Interviewer: The target is gamma-aminobutyric acid receptor-associated protein-like 3.

Target sequence: MKFQYKEVHPFEYRKKEGEKIRKKYPDRVPLIVEKAPKARVPDLDRRKYLVPSDLTDGQFYLLIRKRIHLRPEDALFFFVNNTIPPTSATMGQLYEDSHEEDDFLYVAYSNESVYGK

Starting binder: DDPDEEEDLVVIKAKDEKEAKEKAKLAKKIVEKRLRENGEDPDNYKIEIVKIRGGELLFIYIPLKPFTKSLIETLKKALN

Designer: All structures and binding effects here are computed predictions, untested by experiment.

Interviewer: The first trial makes the binder mutations P3→E and E7→F. What happens?

Designer: P3 forms a backbone hydrogen bond with target R47, and E7 makes salt bridges with target R46 and R67. The pair is predicted to impair binding. Those links disappear, as does position 7's backbone bond to target K48. Phenylalanine probably suits the two arginines less well than an acid does.

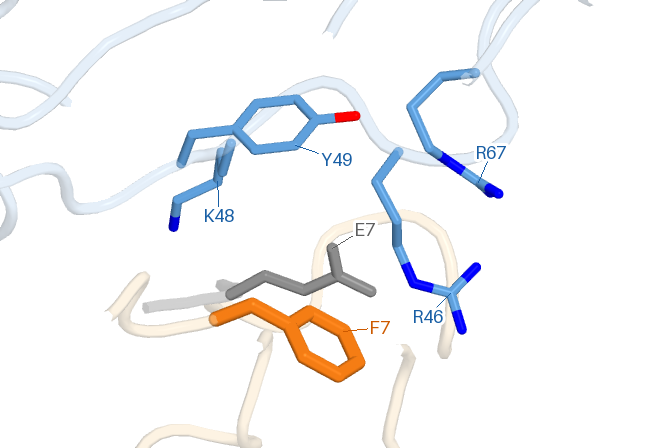
E7→F near target R46, K48, Y49 and R67, with the old side chain gray, the new one orange and target residues blue. These views use one predicted model apiece and draw its polar contacts as dashes; some don't hold up in repeat predictions, and the text doesn't count them.

Interviewer: What about E7→D with L9→E?

Designer: E7 bridges those arginines, while L9 rests against target V51, P52 and L63. Binding is predicted to be greatly impaired. The binder cannot be placed reliably, so I can only suspect that a charge fits poorly in that hydrophobic patch.

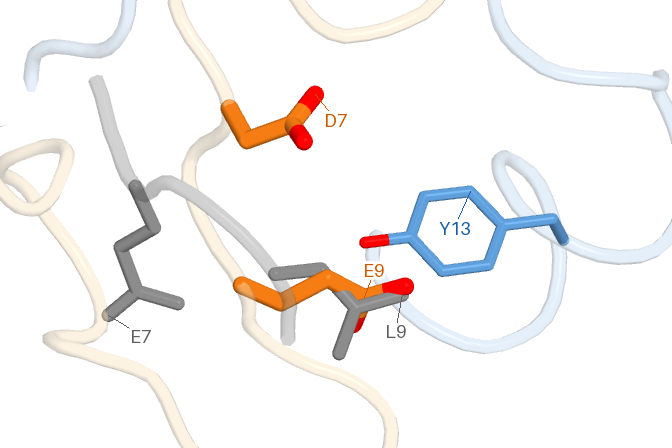
L9→E and E7→D with target Y13, the old binder overlaid on the new pose.

Interviewer: And E6→W with L9→N?

Designer: E6 pairs with target K48 and touches L50, and L9 occupies the hydrophobic patch. These mutations are predicted to impair binding. The tryptophan nestles among target residues including I21, P30, L50 and F104, but N9 keeps only its backbone bond to target L50. Losing the leucine's packing may outweigh anything the ring adds.

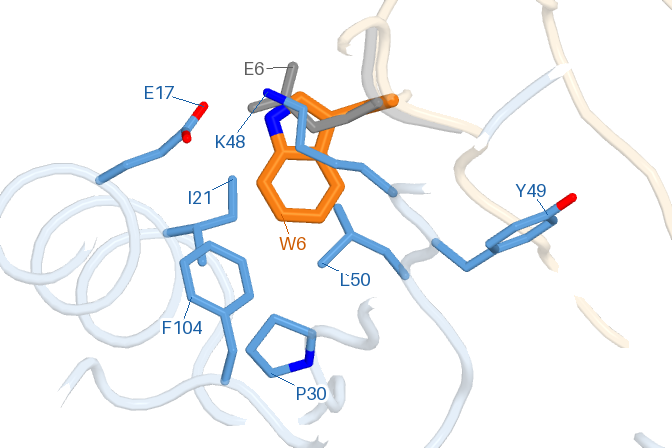
E6→W among target E17, I21, P30, K48, Y49, L50 and F104.

Interviewer: How do P3→S and L57→Q fare?

Designer: P3 bonds to the backbone of target R47, and L57 lies against target Q59. The predicted result is strongly impaired binding. S3 loses the backbone bond, while Q57 hydrogen-bonds to target Q59. These modest changes don't explain so large an effect.

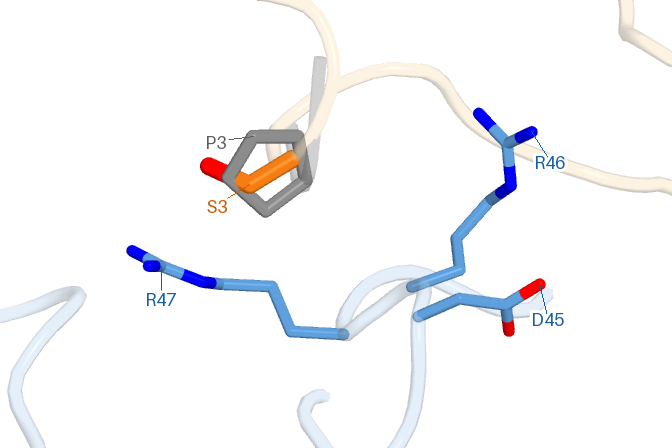
P3→S beside target D45, R46 and R47.

Interviewer: What comes of I49→W with F59→L?

Designer: I49 only grazes target K66, and F59 leans on target L63. This trial is predicted to impair binding severely. No dependable pose emerges, leaving the cause unclear.

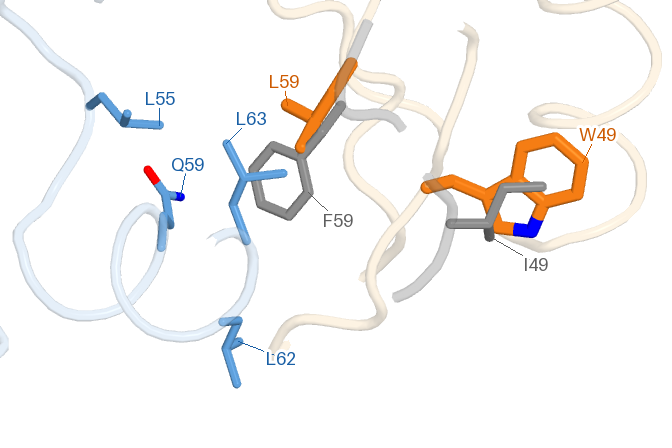
F59→L and I49→W with target L55, Q59, L62 and L63.

Interviewer: And D1→S with E48→D?

Designer: D1, at the binder's tip, brushes target R46, and the strand residue E48 rests on target K66. Together the mutations are predicted to improve binding, making this the best design so far, and both carry forward. The new residues make the same contacts, so the gain has no evident structural explanation.

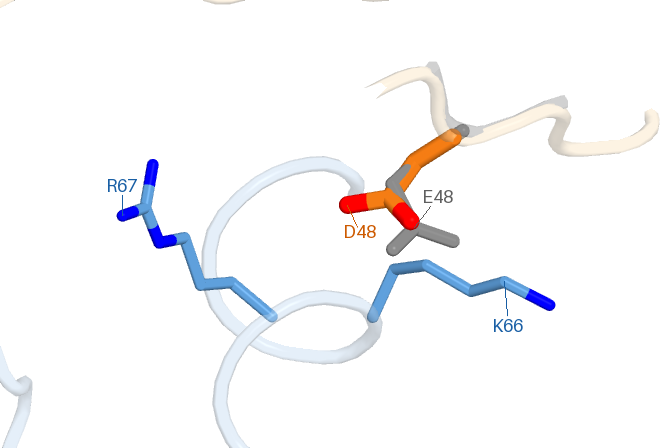
E48→D near target K66 and R67.

Interviewer: From there, what do D4→F and E5→M do?

Designer: In the binder's opening loop, D4 touches target Y5, hydrogen-bonds to H9 and pairs with R47, while E5 pairs with target R46. Replacing both is predicted to impair binding sharply. The new placement is uncertain, but removing two acids from a basic surface is a plausible cause.

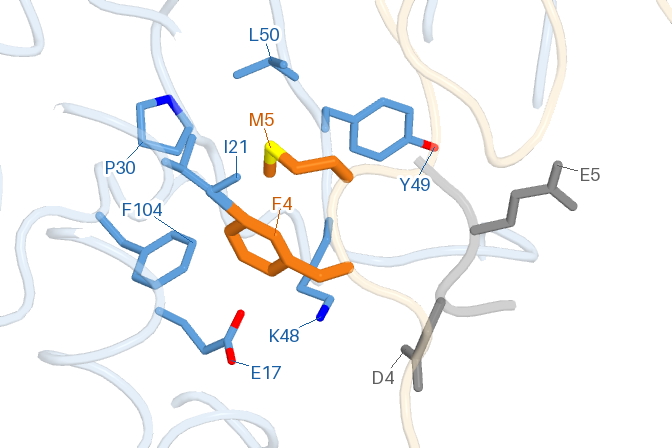
D4→F and E5→M with target I21, P30, K48, L50 and F104, the old binder overlaid on the new pose.

Interviewer: How about E7→V with L9→H?

Designer: In the best design so far, E7 forms a salt bridge with target R67, and L9 contacts target V51, P52 and L63. The combination is predicted to impair binding greatly. The strand's backbone bonds survive and binder H9 hydrogen-bonds to target R67, but the salt bridge and the packing against P52 and L63 go. Backbone pairing alone seems insufficient.

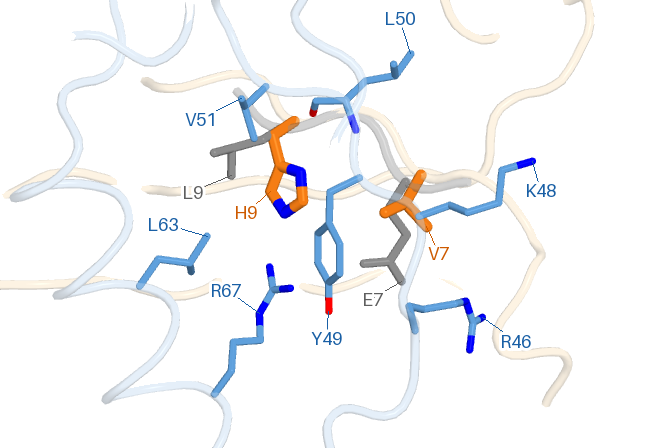
L9→H and E7→V among target R46, Y49, L50, V51, L63 and R67.

Interviewer: What if D4→F comes with D8→S?

Designer: D4 holds target Y5, H9 and R47, and D8 pairs with target R28. Binding is predicted to be heavily impaired. F4 moves over to target E17 and K48, and binder P3, E6 and E7 each lose a link to target R47 or K48. That suggests D4 helps position the whole loop.

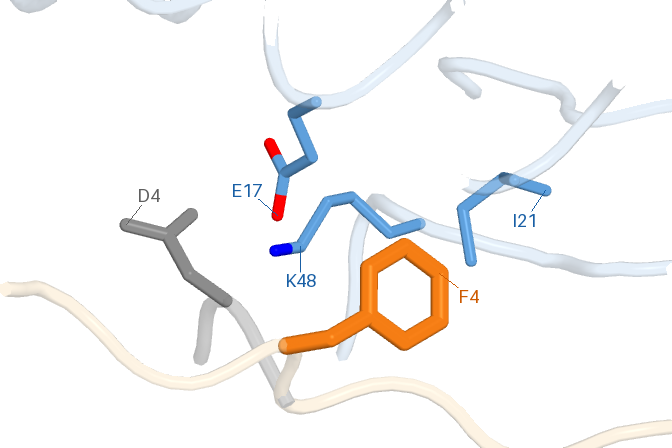
D4→F near target E17, I21 and K48, the old binder overlaid on the new pose.

Interviewer: And I49→K with L64→S?

Designer: I49 skims target K66, while the loop residue L64 lies on target Y25 and L50. Predicted binding is essentially unchanged, and neither mutation is kept. K49 remains peripheral and S64 gives up most of the leucine's contact, which may therefore matter little.

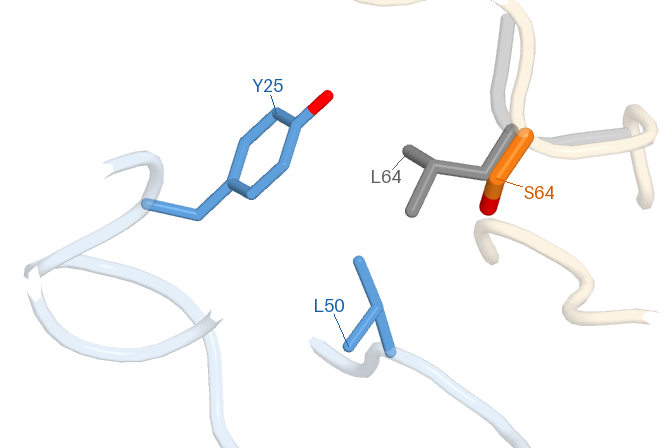
L64→S beside target Y25 and L50.

Interviewer: What follows from P3→S with E6→P?

Designer: P3 has its backbone bond to target R47, and E6 pairs with target K48 while close to the like-charged E17. Binding is predicted to stay about level, so the best design so far stands. Both links go, along with binder E5's salt bridge, but D4 gains a backbone hydrogen bond to target K48. That bond and reduced repulsion may compensate.

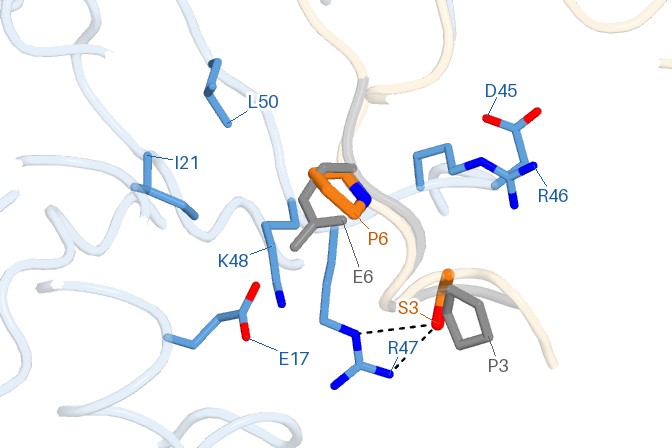
E6→P and P3→S with target E17, D45, R46, R47 and K48.

Interviewer: How do L9→M and F59→N turn out?

Designer: L9 sits against target V51, P52 and L63, and F59 against target L62 and L63. The pair is predicted to improve binding, and both join the best design so far. M9 keeps the backbone bonds and touches target V51, F60 and L63, N59 still meets target L63, and binder V11 gains contact with target L55. Flexible methionine may fit the patch better, though neither mutation is tested alone.

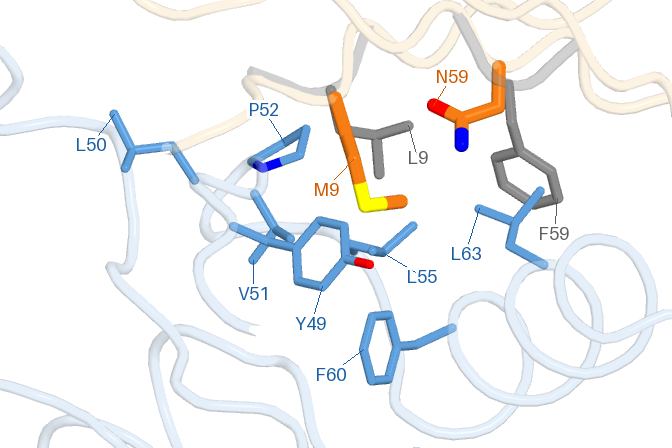
L9→M and F59→N among target V51, P52, L55, F60 and L63.

Interviewer: What about L57→F with Y61→R?

Designer: On the binder's third strand, L57 touches target Q59, and Y61 lies against target Y49 and R67. These mutations are predicted to impair binding strongly. F57 adds contact with target L63, but R61 leaves target Y49 and puts a positive charge beside R67. Repulsion is a likely contributor, as is binder V50 losing contact with target L63 and K66.

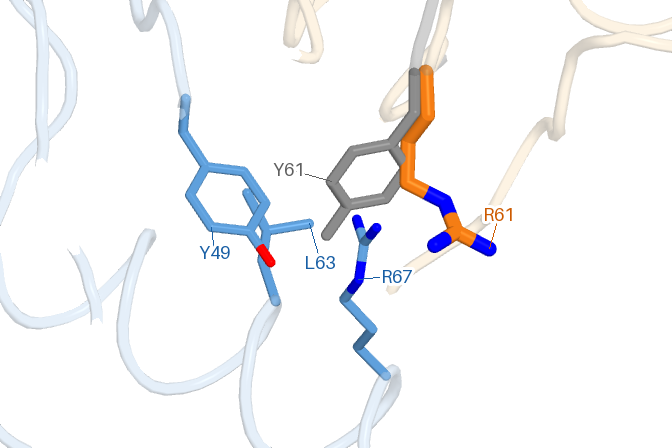
Y61→R near target Y49, L63 and R67.

Interviewer: And P3→S together with D4→F?

Designer: Both old residues engage target R47, with D4 also contacting target Y5 and H9. Predicted binding is severely impaired, and no trustworthy pose results. D4→F has now fared badly with three different partners, which points to the aspartate's importance without isolating it.

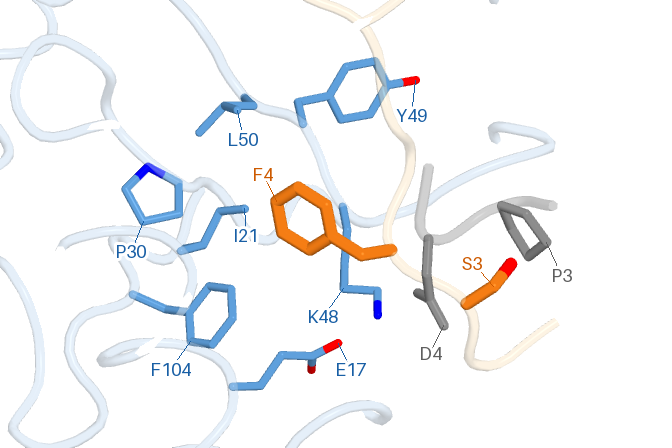
D4→F and P3→S with target I21, P30, K48, L50 and F104, the old binder overlaid on the new pose.

Interviewer: What do D2→W and D48→Q give?

Designer: D2 hardly reaches target R46, and D48 rests on target K66. The trial is predicted to impair binding greatly. The binder's position is unresolved, so blaming the loss of two acids near basic residues is only a guess.

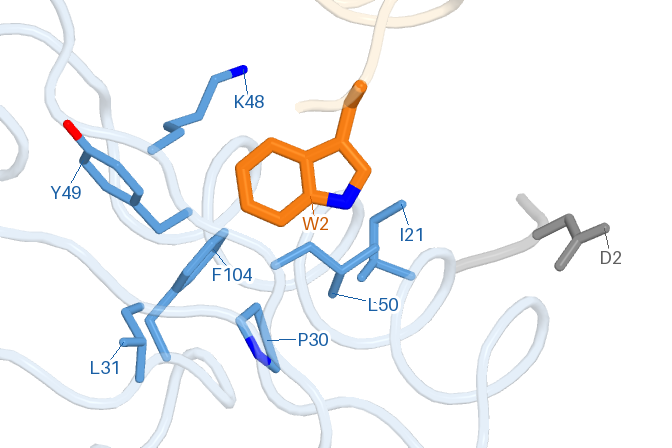
D2→W with target I21, P30, L31, L50 and F104, the old binder overlaid on the new pose.

Interviewer: And D2→Y with L64→F?

Designer: D2 has that glancing contact with target R46, and L64 sits on target Y25. Binding is predicted to be sharply impaired, with no reliable geometry to explain why. Both trials with an aromatic at position 2 fare badly, so a lightly contacting residue may not be free to change.

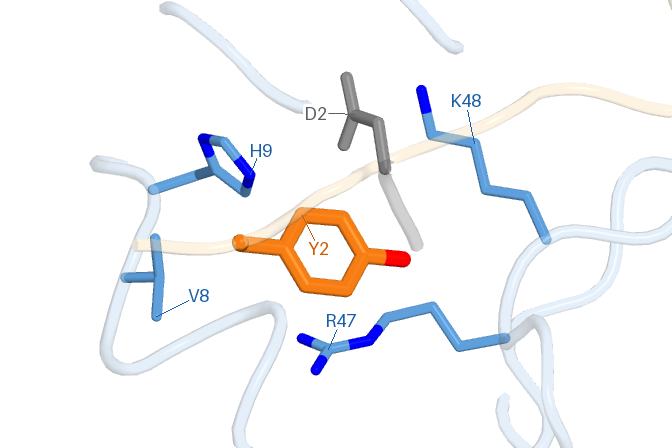
D2→Y with target V8, H9, R47 and K48, the old binder overlaid on the new pose.

Interviewer: What happens with D8→V and Y61→S?

Designer: D8 pairs with target R28 and touches L50, while Y61 lies against target Y49 and R67. This pair is predicted to improve binding greatly, and both are kept. V8 retains the contact with target L50 without the salt bridge. S61 hydrogen-bonds to target R67, and binder D48 trades its contact with target K66 for a salt bridge to R67. Valine may suit the strand and its leucine neighbour, and serine may make room around the arginine, but their shares cannot be separated.

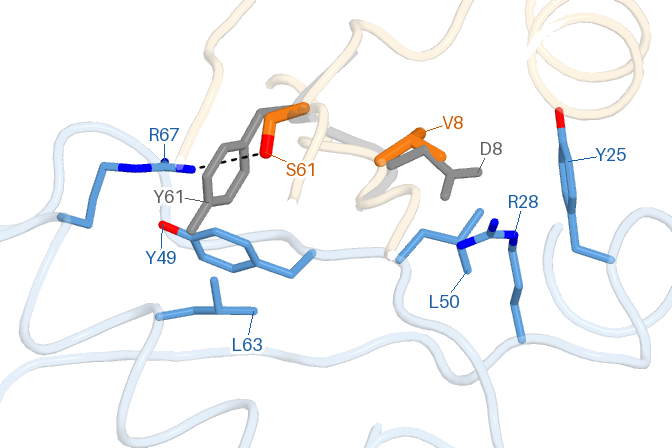
D8→V and Y61→S among target Y25, R28, Y49, L50, L63 and R67.

Interviewer: Which design is best overall?

Designer: The one carrying D1→S, D8→V, L9→M, E48→D, F59→N and Y61→S, which together are predicted to improve binding greatly over the start.

Its sequence: SDPDEEEVMVVIKAKDEKEAKEKAKLAKKIVEKRLRENGEDPDNYKIDIVKIRGGELLNISIPLKPFTKSLIETLKKALN

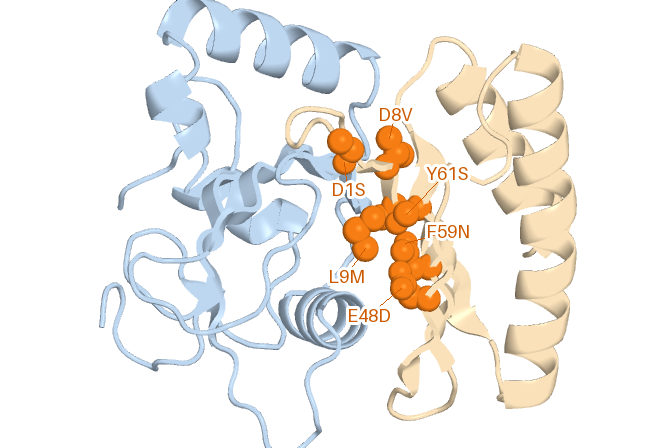
The whole final complex, with the target pale blue, the binder pale orange and side chains that differ from the start as orange spheres.

Interviewer: So what does this target want from a binder?

Designer: The predictions favor a strand whose positions 7 and 9 pair with the backbone of target K48 and L50. They favor glutamate at 7 to reach target R67, and a hydrophobic side chain at 9, methionine in the best design, against target V51, F60 and L63. Valine serves at 8, while binder V11, V50 and L57 extend the nonpolar contact.

Ahead of that strand, they favor an acidic loop, especially D4 facing target Y5, H9 and R47. The salt bridges from positions 5 and 6 look more negotiable. Around target R67, the favored arrangement is aspartate at 48 and a small hydrogen-bonding residue at 61.

Because the mutations come in pairs, each preference is an inference. Within that limit, the predictions argue against polar or charged residues at 9, replacing the glutamate at 7, aromatics at 2 or 4, and a positive charge at 61.